An arginine, long and positively charged, sits on a helix of the putative pre-16S rRNA nuclease from Brucella melitensis biotype 2. This protein is the target, and the binder is a nanobody (VHH).

Target sequence: MATAEIEEIPALLKPGQTVAGLDLGTKTIGLAVSDLGLSFAHPRPVIKRVKFTIDAQVLLKALETDKVGVIVIGLPMNMDGTAGPRVQATRAFVRTMQPLTDLPFVFWDERLSTVAAERALIGMDVSRGKRADRIDSAAAAFILQGALDRLHMMRRNDYDAG

Starting nanobody: DVQLVESGGGLVQAGGSLRLSCAASGFTSIFSNMYWGRQAPGKGREWVSDIGTVNDDTYYASSVKGRFTISRDNAKNTLYLQMNNLKPEDTALYYCVKFWLDDDYEMNEVWGQGTQVTVSS

Predicted structure:
């Protein structure tokens, strides 16, 4: 229900839960889900956008199937650090989802990692004709992988500290 | 109906400070998707600053970063913009905006009438 920080994910996850990554596109919602060890992001089929209310239910069912406990969603900040209309749309999407689920959302700033560079690389692979149907979920997987790498470091540090 | 009323504008010398307020009424949500925008004379509308719904993350246009601070008081349904080290190029009509995503994924916006900020050199 609430928005959380990346640092809060370990306290929010119950044993056996996974983390999802979302990429809010103009025509699709990209989805990726972690393994049980929270080490690797695995893309899922995109959800083609029709109506928010329909698409939200498709998404929530997919999240339930994968035992997702936290949702990470990419914030498409401009490279100069400014927020644009796509950031506003992403925030509005999360706000509209929050009444529909108890799952916490975590924003992932796409500038903090290689996500922007990897999006460019995905575009190059699509140009070469590779797996076009899965590319939108590839971006979600890159978003999620960045968060998982950060979470892995925090998870080790939490055990070491205490 | 949602109504947005801005206040706190005025005439100030360069280097000065102002604090803008945006009072929201006509809704019962404890959190709103709101931001500050401005429109300088002869120019288009410009997004200025926005604040997160839960964790209070703040975001700023590059032209104001480090000088402006957005905040809110959920108990008063009020959004604030503290403007420090004002420059003549900050002269504009400042307004707050409430936005939401509809079922067709279209962004919808309600705008306040604005409060004028004039920075003299």
């Amino acid at each position: 229900m609430a928005t959380a920080e990346i640092e809060e994910i370990p306290a929010l996850l119950k044993p056996g839960q996974t983390v999802a990554g979302l990429d809010l596109g103009t025509k699709t919602i990209g989805l990726a889900v972690s393994d049980l060890g929270l080490s690797f992001a695995h893309p899922r089929p995109v959800i083609k956008r029709v109506k928010f209310t329909i698409d939200a239910q498709v998404l929530l069912k997919a999240l339930e199937t994968d035992k997702v406990g936290v949702i990470v969603i990419g914030l498409p900040m401009n490279m100069d650090g400014t927020a644009g209309p796509r950031v506003q749309a992403t925030r509005a999407f999360v706000r509209t989802m929050q009444p529909l689920t108890d799952l916490p959302f975590v924003f992932w700033d796409e500038r903090l990692s290689t996500v922007a560079a990897e999006r460019a690389l995905i575009g190059m692979d699509v140009s070469r004709g590779k797996r076009a149907d899965r590319i939108d979920s590839a971006a979600a997987a890159f978003i999620l992988q960045g968060a998982l790498d950060r979470l892995h470091m925090m998870r080790r540090n939490d055990y070491d500290a205490g | 109906d949602v109504q947005l009323v801005e206040s706190g504008g005025g005439l100030v010398q360069a280097g000065g400070s102002l604090r803008l307020s945006c009072a929201a009424s006509g809704f019962t949500s404890i959190f709103s998707n709101m931001y500050w925008g401005r429109q300088a004379p002869g120019k288009g509308r410009e997004w200025v600053s926005d604040i997160g719904t839960v964790n209070d993350d703040t975001y700023y246009a590059s032209s104001v970063k480090g000088r402006f601070t957005i905040s809110r008081d959920n108990a008063k349904n009020t959004l604030y913009l503290q403007m420090n080290n004002l420059k003549p190029e900050d002269t504009a009509l400042y307004y707050c905006v409430k936005f939401w995503l509809d079922d067709d994924y279209e962004m919808n916006e309600v705008w306040g009438q604005g409060t004028q900020v004039t920075v003299s050199s």

All structures and outcomes are computed rather than measured, with each effect resting on how a predicted interface scores. Residues are numbered sequentially along each chain, without an antibody scheme, and every replacement is in the binder. At the start, the prediction cannot place the nanobody reliably on the target.

## Design 1: T53L

Leucine replaces the binder's Thr53, a CDR2 residue with no dependable contacts. The score is essentially unchanged. With the larger, nonpolar side chain the placement is still uncertain, and the starting design stays.

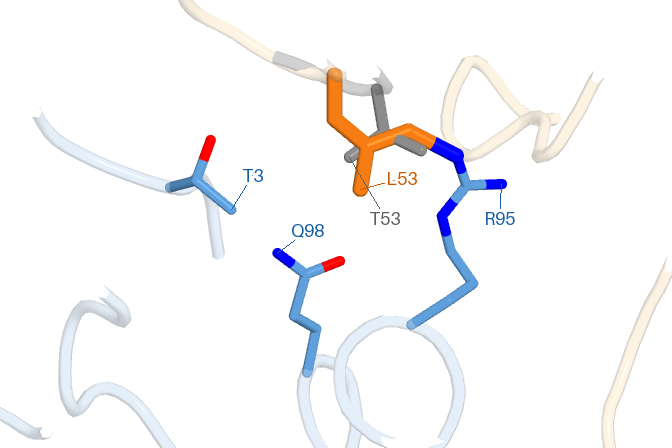
T53L, with the old side chain in gray, the new one in orange, and target Thr3, Arg95 and Gln98 in blue. Dashes in these pictures mark polar contacts in a single prediction; the discussion ignores those that don't recur across predictions.

## Design 2: T53A

The same threonine, its partners unknown, is shortened to alanine. This design comes out about level with the start. Neither enlarging nor trimming this side chain settles the pose, and threonine is retained.

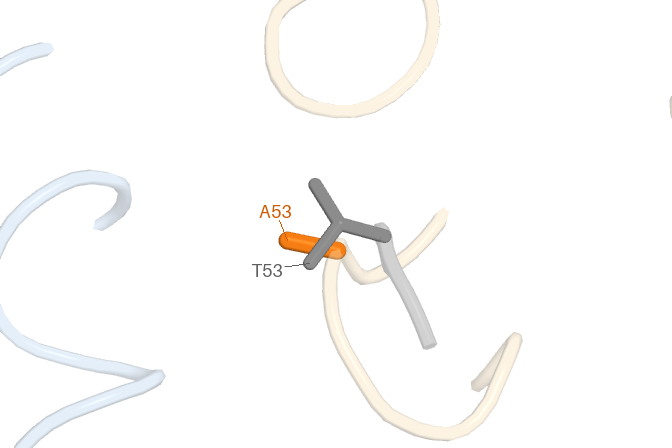
T53A, with the old binder laid onto the new pose and no target residue near enough to draw.

## Design 3: G52Q

The binder's Gly52, also in CDR2 and without assignable contacts, becomes glutamine. The prediction registers little difference. The added polar side chain leaves the complex undefined and is not kept.

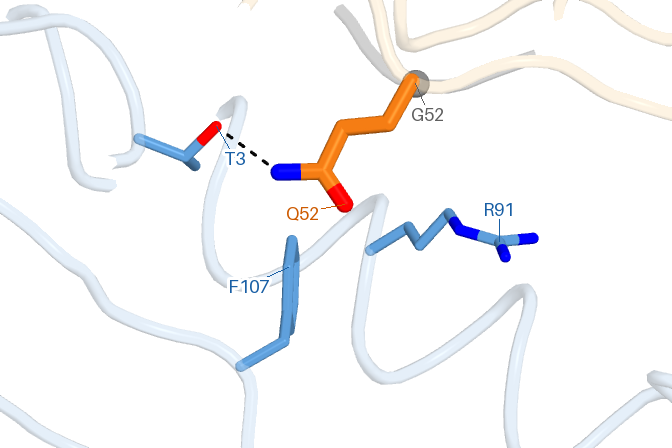
G52Q beside target Thr3, Arg91 and Phe107.

## Design 4: Y105F

In CDR3, Tyr105 has no established partner yet, and phenylalanine removes its hydroxyl. The replacement is computed to be unfavorable. The hydroxyl may be useful, but neither pose is reliable enough to show why. Tyrosine stays.

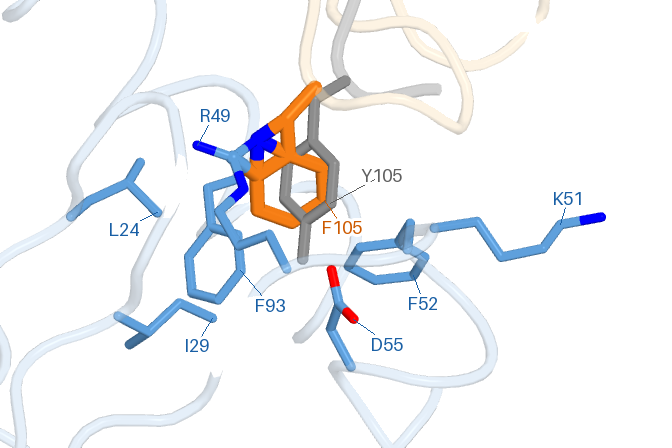
Y105F among target Leu24, Ile29, Arg49, Lys51, Phe52, Asp55 and Phe93.

## Design 5: V54G

Glycine replaces Val54 in CDR2, whose contacts are likewise uncertain. The design comes out far ahead in the prediction and becomes the best design so far. The nanobody now has a defined pose, yet Gly54 makes no consistent contact with the target, so its contacts do not explain the gain. Removing a beta-branched side chain may let the loop take a more suitable shape.

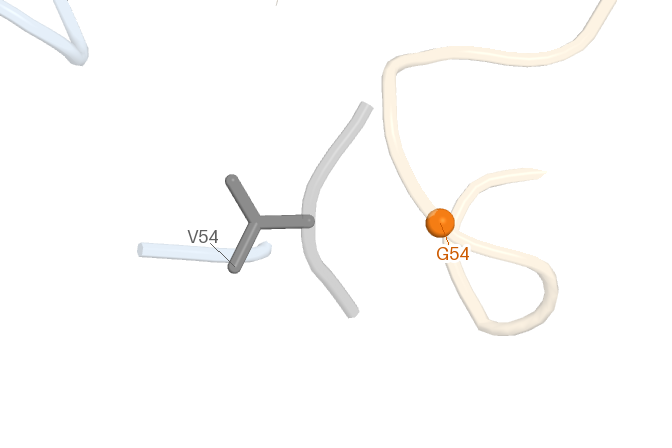
V54G, with the old binder superimposed on the new pose and no target residue within drawing range.

## Design 6: G54K, N55T, D57S, Y59D

Four CDR2 positions change together. Beforehand, the binder's Gly54 and Asn55 have no regular partners, its Asp57 forms a salt bridge and a backbone hydrogen bond with target Arg95, and its Tyr59 rests against target Arg91 and Phe107.

The combination is superior by the score, and all four replacements carry forward. Lys54 and Thr55 make no lasting contact here. Ser57 keeps the backbone bond and hydrogen-bonds to target Arg95 through its side chain too, while Asp59 grazes target Thr3, Arg95 and Phe107. The binder's Trp47, Phe99 and Leu101 gain packing against target Arg91, Arg95 and Ala92, respectively, though its Asp50 loses a salt bridge to target Arg91. The added packing may outweigh the losses, but no single replacement can be credited.

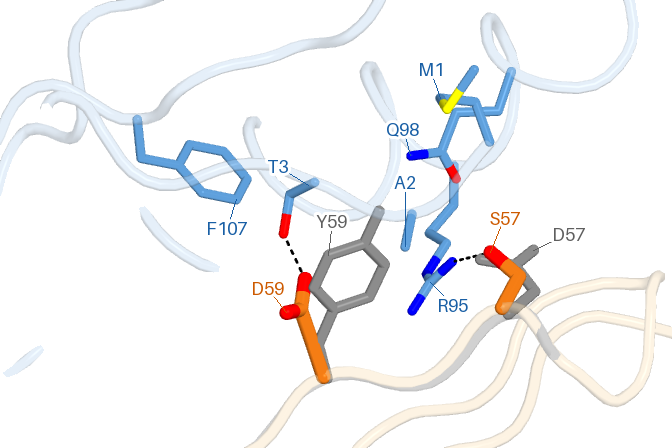
D57S and Y59D near target Met1, Ala2, Thr3, Arg95, Gln98 and Phe107, with the old binder laid onto the new pose.

## Design 7: Y105V

Valine replaces the binder's Tyr105, which now lies against target Arg49, Lys51, Phe52, Asp55 and Phe93 and hydrogen-bonds to that aspartate. This is predicted to impair binding greatly and is dropped. Valine reaches only target Arg49, and new contacts elsewhere do not compensate. Together with Y105F, this suggests that the site favors both a ring to fill it and a hydroxyl to meet the aspartate.

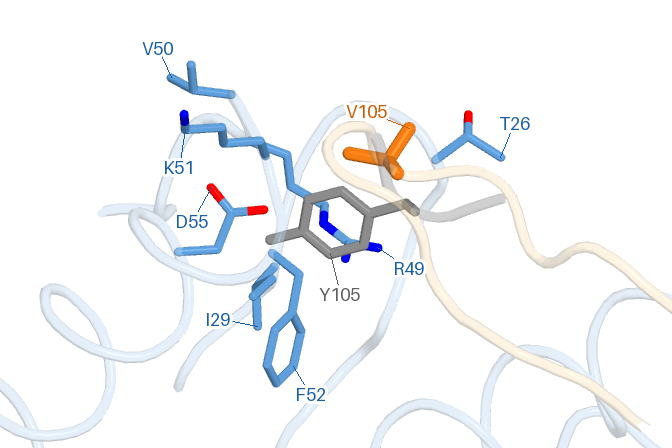
Y105V with target Thr26, Ile29, Arg49, Val50, Lys51, Phe52 and Asp55.

## Design 8: G52W, D103E

The binder's Gly52 becomes tryptophan and its Asp103, in CDR3, becomes glutamate. The glycine only brushes target Arg95. The aspartate packs against target Lys51 and Thr53, and hydrogen-bonds to the target backbone at Phe52 and Thr53 and to that threonine's side chain.

The pair comes out far behind in the prediction and is discarded. No reliable pose remains. Tryptophan may crowd the interface, or the longer acid may misalign the hydrogen bonds; the two effects cannot be separated.

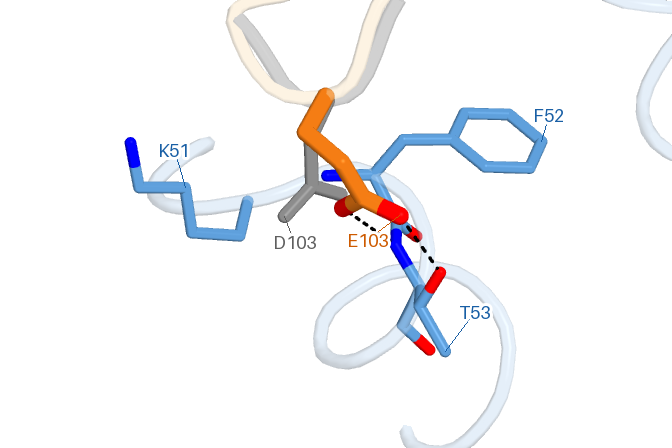
D103E beside target Lys51, Phe52 and Thr53.

## Design 9: S57E

Ser57 in CDR2, bonded to target Arg95 through backbone and side chain, becomes glutamate. The result is inferior by the score, so serine stays. Glutamate keeps the backbone bond and touches target Met1, but loses the side-chain bond, while binder Asp50 regains its salt bridge to target Arg91. Unlike the earlier aspartate, glutamate forms no salt bridge with target Arg95, perhaps because it is too long for this spacing.

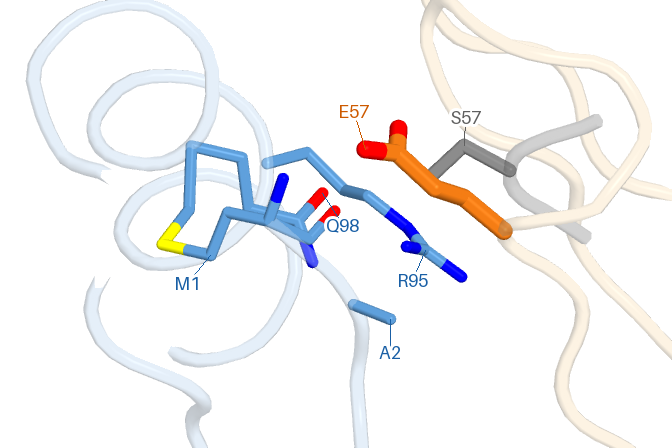
S57E with target Met1, Ala2, Arg95 and Gln98.

## Design 10: F99M

Methionine takes the place of Phe99, a CDR3 ring lying against target Ala92 and Arg95. The replacement is computed to be strongly unfavorable and is not kept. Methionine touches only the alanine, the pose shifts, and the binder's Asn33 and Ser57 lose contacts with target Arg95. A flat ring probably supports the arginine in a way that a flexible chain cannot.

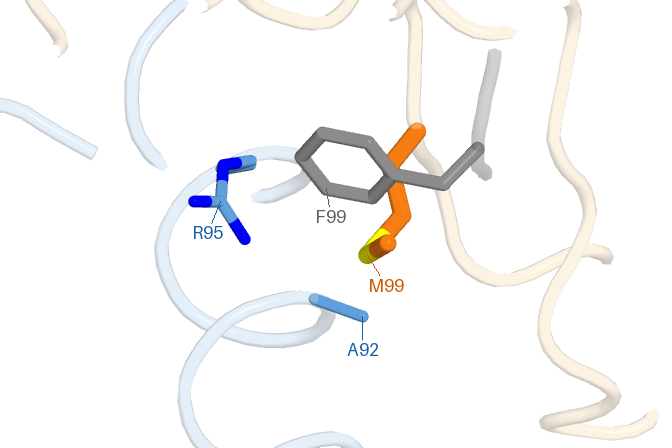
F99M next to target Ala92 and Arg95.

## Design 11: F99W, L101Y

Two CDR3 side chains grow: Phe99, on target Ala92 and Arg95, and Leu101, on target Phe52, Ala92 and Phe93. By the score this design is far inferior, and neither replacement carries forward. Both new rings keep those partners, and Tyr101 adds target Thr96. However, binder Asn33 loses its packing and binder Ser57 its backbone bond with target Arg95. Extra bulk at either position may displace the surrounding interface.

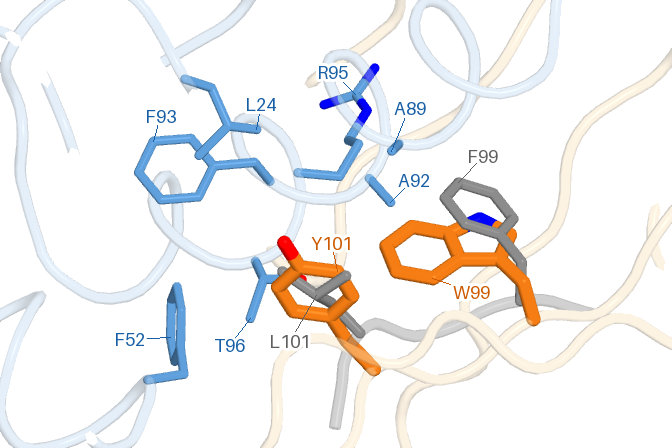
L101Y and F99W among target Leu24, Phe52, Ala89, Ala92, Phe93, Arg95 and Thr96.

## Design 12: L101M

The binder's Leu101, in contact with target Phe52, Ala92 and Phe93, changes alone to methionine. This is predicted to improve binding, making it the best design so far. Met101 keeps target Ala92 and Phe93 and exchanges Phe52 for Ala89. An unbranched, pliable side chain may follow this nonpolar helix surface more closely.

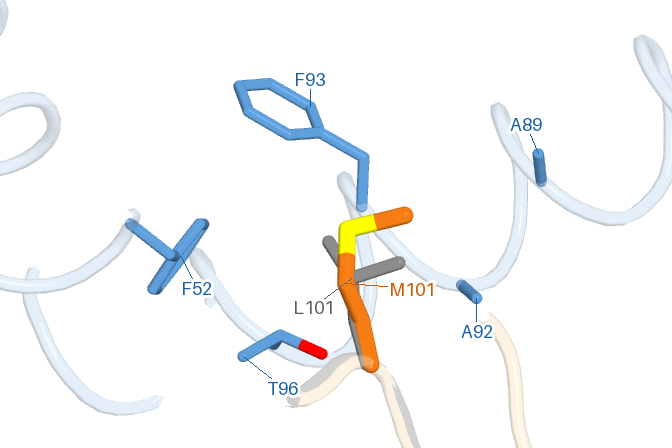
L101M with target Phe52, Ala89, Ala92, Phe93 and Thr96.

## Design 13: F99Q

Glutamine replaces the binder's Phe99 where it covers target Ala92 and Arg95. In the prediction the design falls far behind, so phenylalanine remains. Glutamine still touches the alanine but hydrogen-bonds to the arginine instead of packing against it. Binder Lys54 also loses bonds that it has by now formed to the target backbone at Gln98 and Thr101. As with F99M, the likely cost is the missing ring, for which a polar bond seems a poor substitute.

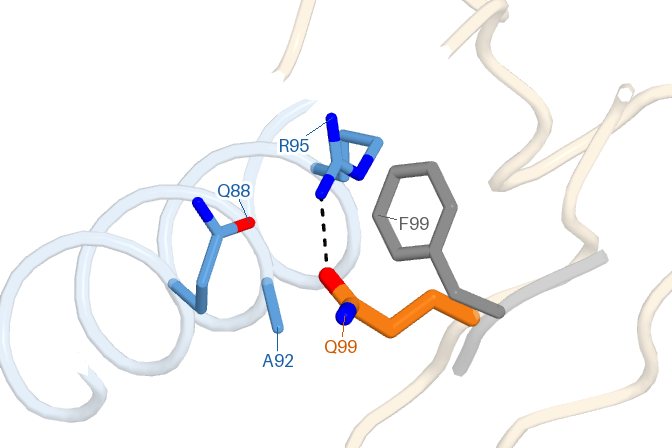
F99Q near target Gln88, Ala92 and Arg95.

## Design 14: D102T, M107V

In CDR3, threonine replaces Asp102, which skims target Phe52, and valine replaces Met107, which lies on target Gln88 and Ala92. The pair is computed to be slightly favorable and carries forward. Thr102 remains just as peripheral, while Val107 sits on target Ala89 and Ala92. Binder Met101 leaves target Ala89 and picks up Phe52 and Thr96. The modest gain may reflect this rearranged packing, although neither replacement is tested alone.

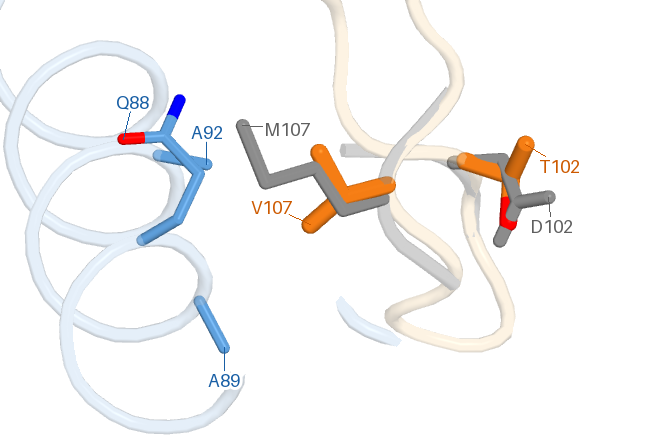
M107V and D102T with target Gln88, Ala89 and Ala92.

## Design 15: F31D, D59Y, M101L, V107P

These replacements span all three CDRs. The binder's Phe31 has no persistent partner, and its Asp59 lightly touches target Thr3, Arg91, Arg95 and Phe107. Its Met101 meets target Phe52, Ala92, Phe93 and Thr96, and its Val107 meets target Ala89 and Ala92.

The set is predicted to impair binding severely and is dropped. Asp31 finds no partner, Tyr59 reaches target Met1 and Ala2, Leu101 loses target Thr96, and Pro107 loses target Ala92. The binder's Trp47 packing and Lys54 bonds to the target backbone also disappear. Leucine has already trailed methionine at position 101, so it may contribute, but the loss cannot be apportioned.

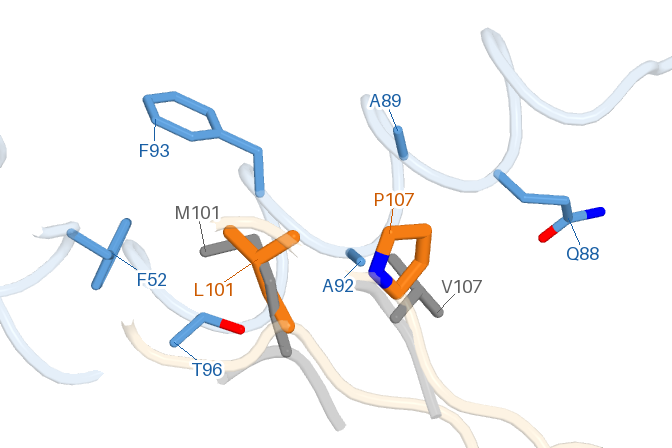
M101L and V107P among target Phe52, Gln88, Ala89, Ala92, Phe93 and Thr96.

## Design 16: D59Y

Only the binder's Asp59 changes, from its glancing position near target Thr3, Arg91, Arg95 and Phe107. Tyrosine comes out far behind in the prediction, and aspartate stays. The ring rests on target Ala2 and the pose shifts, bringing binder Phe31 onto the target while Trp47 and Lys54 lose the same contacts as in Design 15. This replacement could therefore explain much of that result. Tyrosine is compatible with the pose of Design 5, so its bulk probably conflicts with the later arrangement in particular.

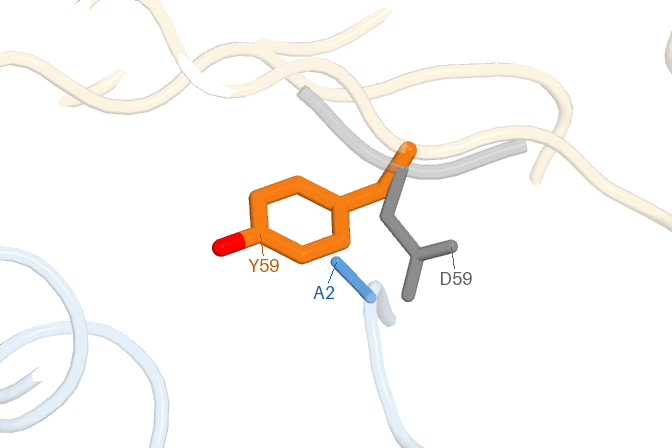
D59Y beside target Ala2, with the old binder laid onto the new pose.

## The resulting design

Design 14 is the best overall, far superior to the start by the score and with a confidently predicted interface. Relative to the start it carries V54K, N55T, D57S, Y59D, L101M, D102T and M107V.

Final nanobody: DVQLVESGGGLVQAGGSLRLSCAASGFTSIFSNMYWGRQAPGKGREWVSDIGTKTDSTDYASSVKGRFTISRDNAKNTLYLQMNNLKPEDTALYYCVKFWMTDDYEVNEVWGQGTQVTVSS

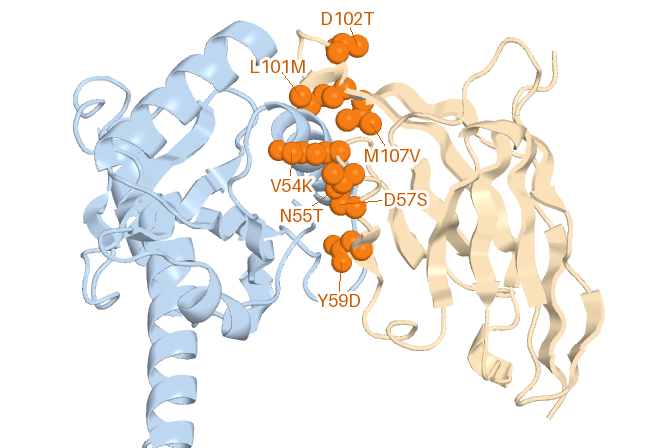
The whole final complex, with the target in pale blue, the binder in pale orange, and side chains that differ from the start as orange spheres.

## What the target wants

The predictions favor a binder that surrounds target Arg95. The binder's Phe99 and Asn33 pack against it, its Asp50 supplies a salt bridge, and its Ser57 supplies hydrogen bonds. Phenylalanine is preferred at position 99, and a short polar side chain at 57. Alongside, a flexible Met101 and a compact Val107 cover the largely nonpolar patch of target Phe52, Ala89, Ala92, Phe93 and Thr96.

The target stretch from Arg49 to Asp55 is met by the ring and hydroxyl of binder Tyr105, the hydrogen bonds of binder Asp103, and a salt bridge from binder Asp104 to target Lys51. The binder's Trp47 lies on target Arg91, and its Lys54 and Lys65 pair with target Asp102 and Glu5, respectively, though these contacts are not tested individually.

The predictions disfavor valine at binder position 54, glutamate at 57, tyrosine at 59 in the final pose, losing the ring at 99, and losing the hydroxyl or ring at 105. They also go against enlarging positions 52 and 103 together, or 99 and 101 together.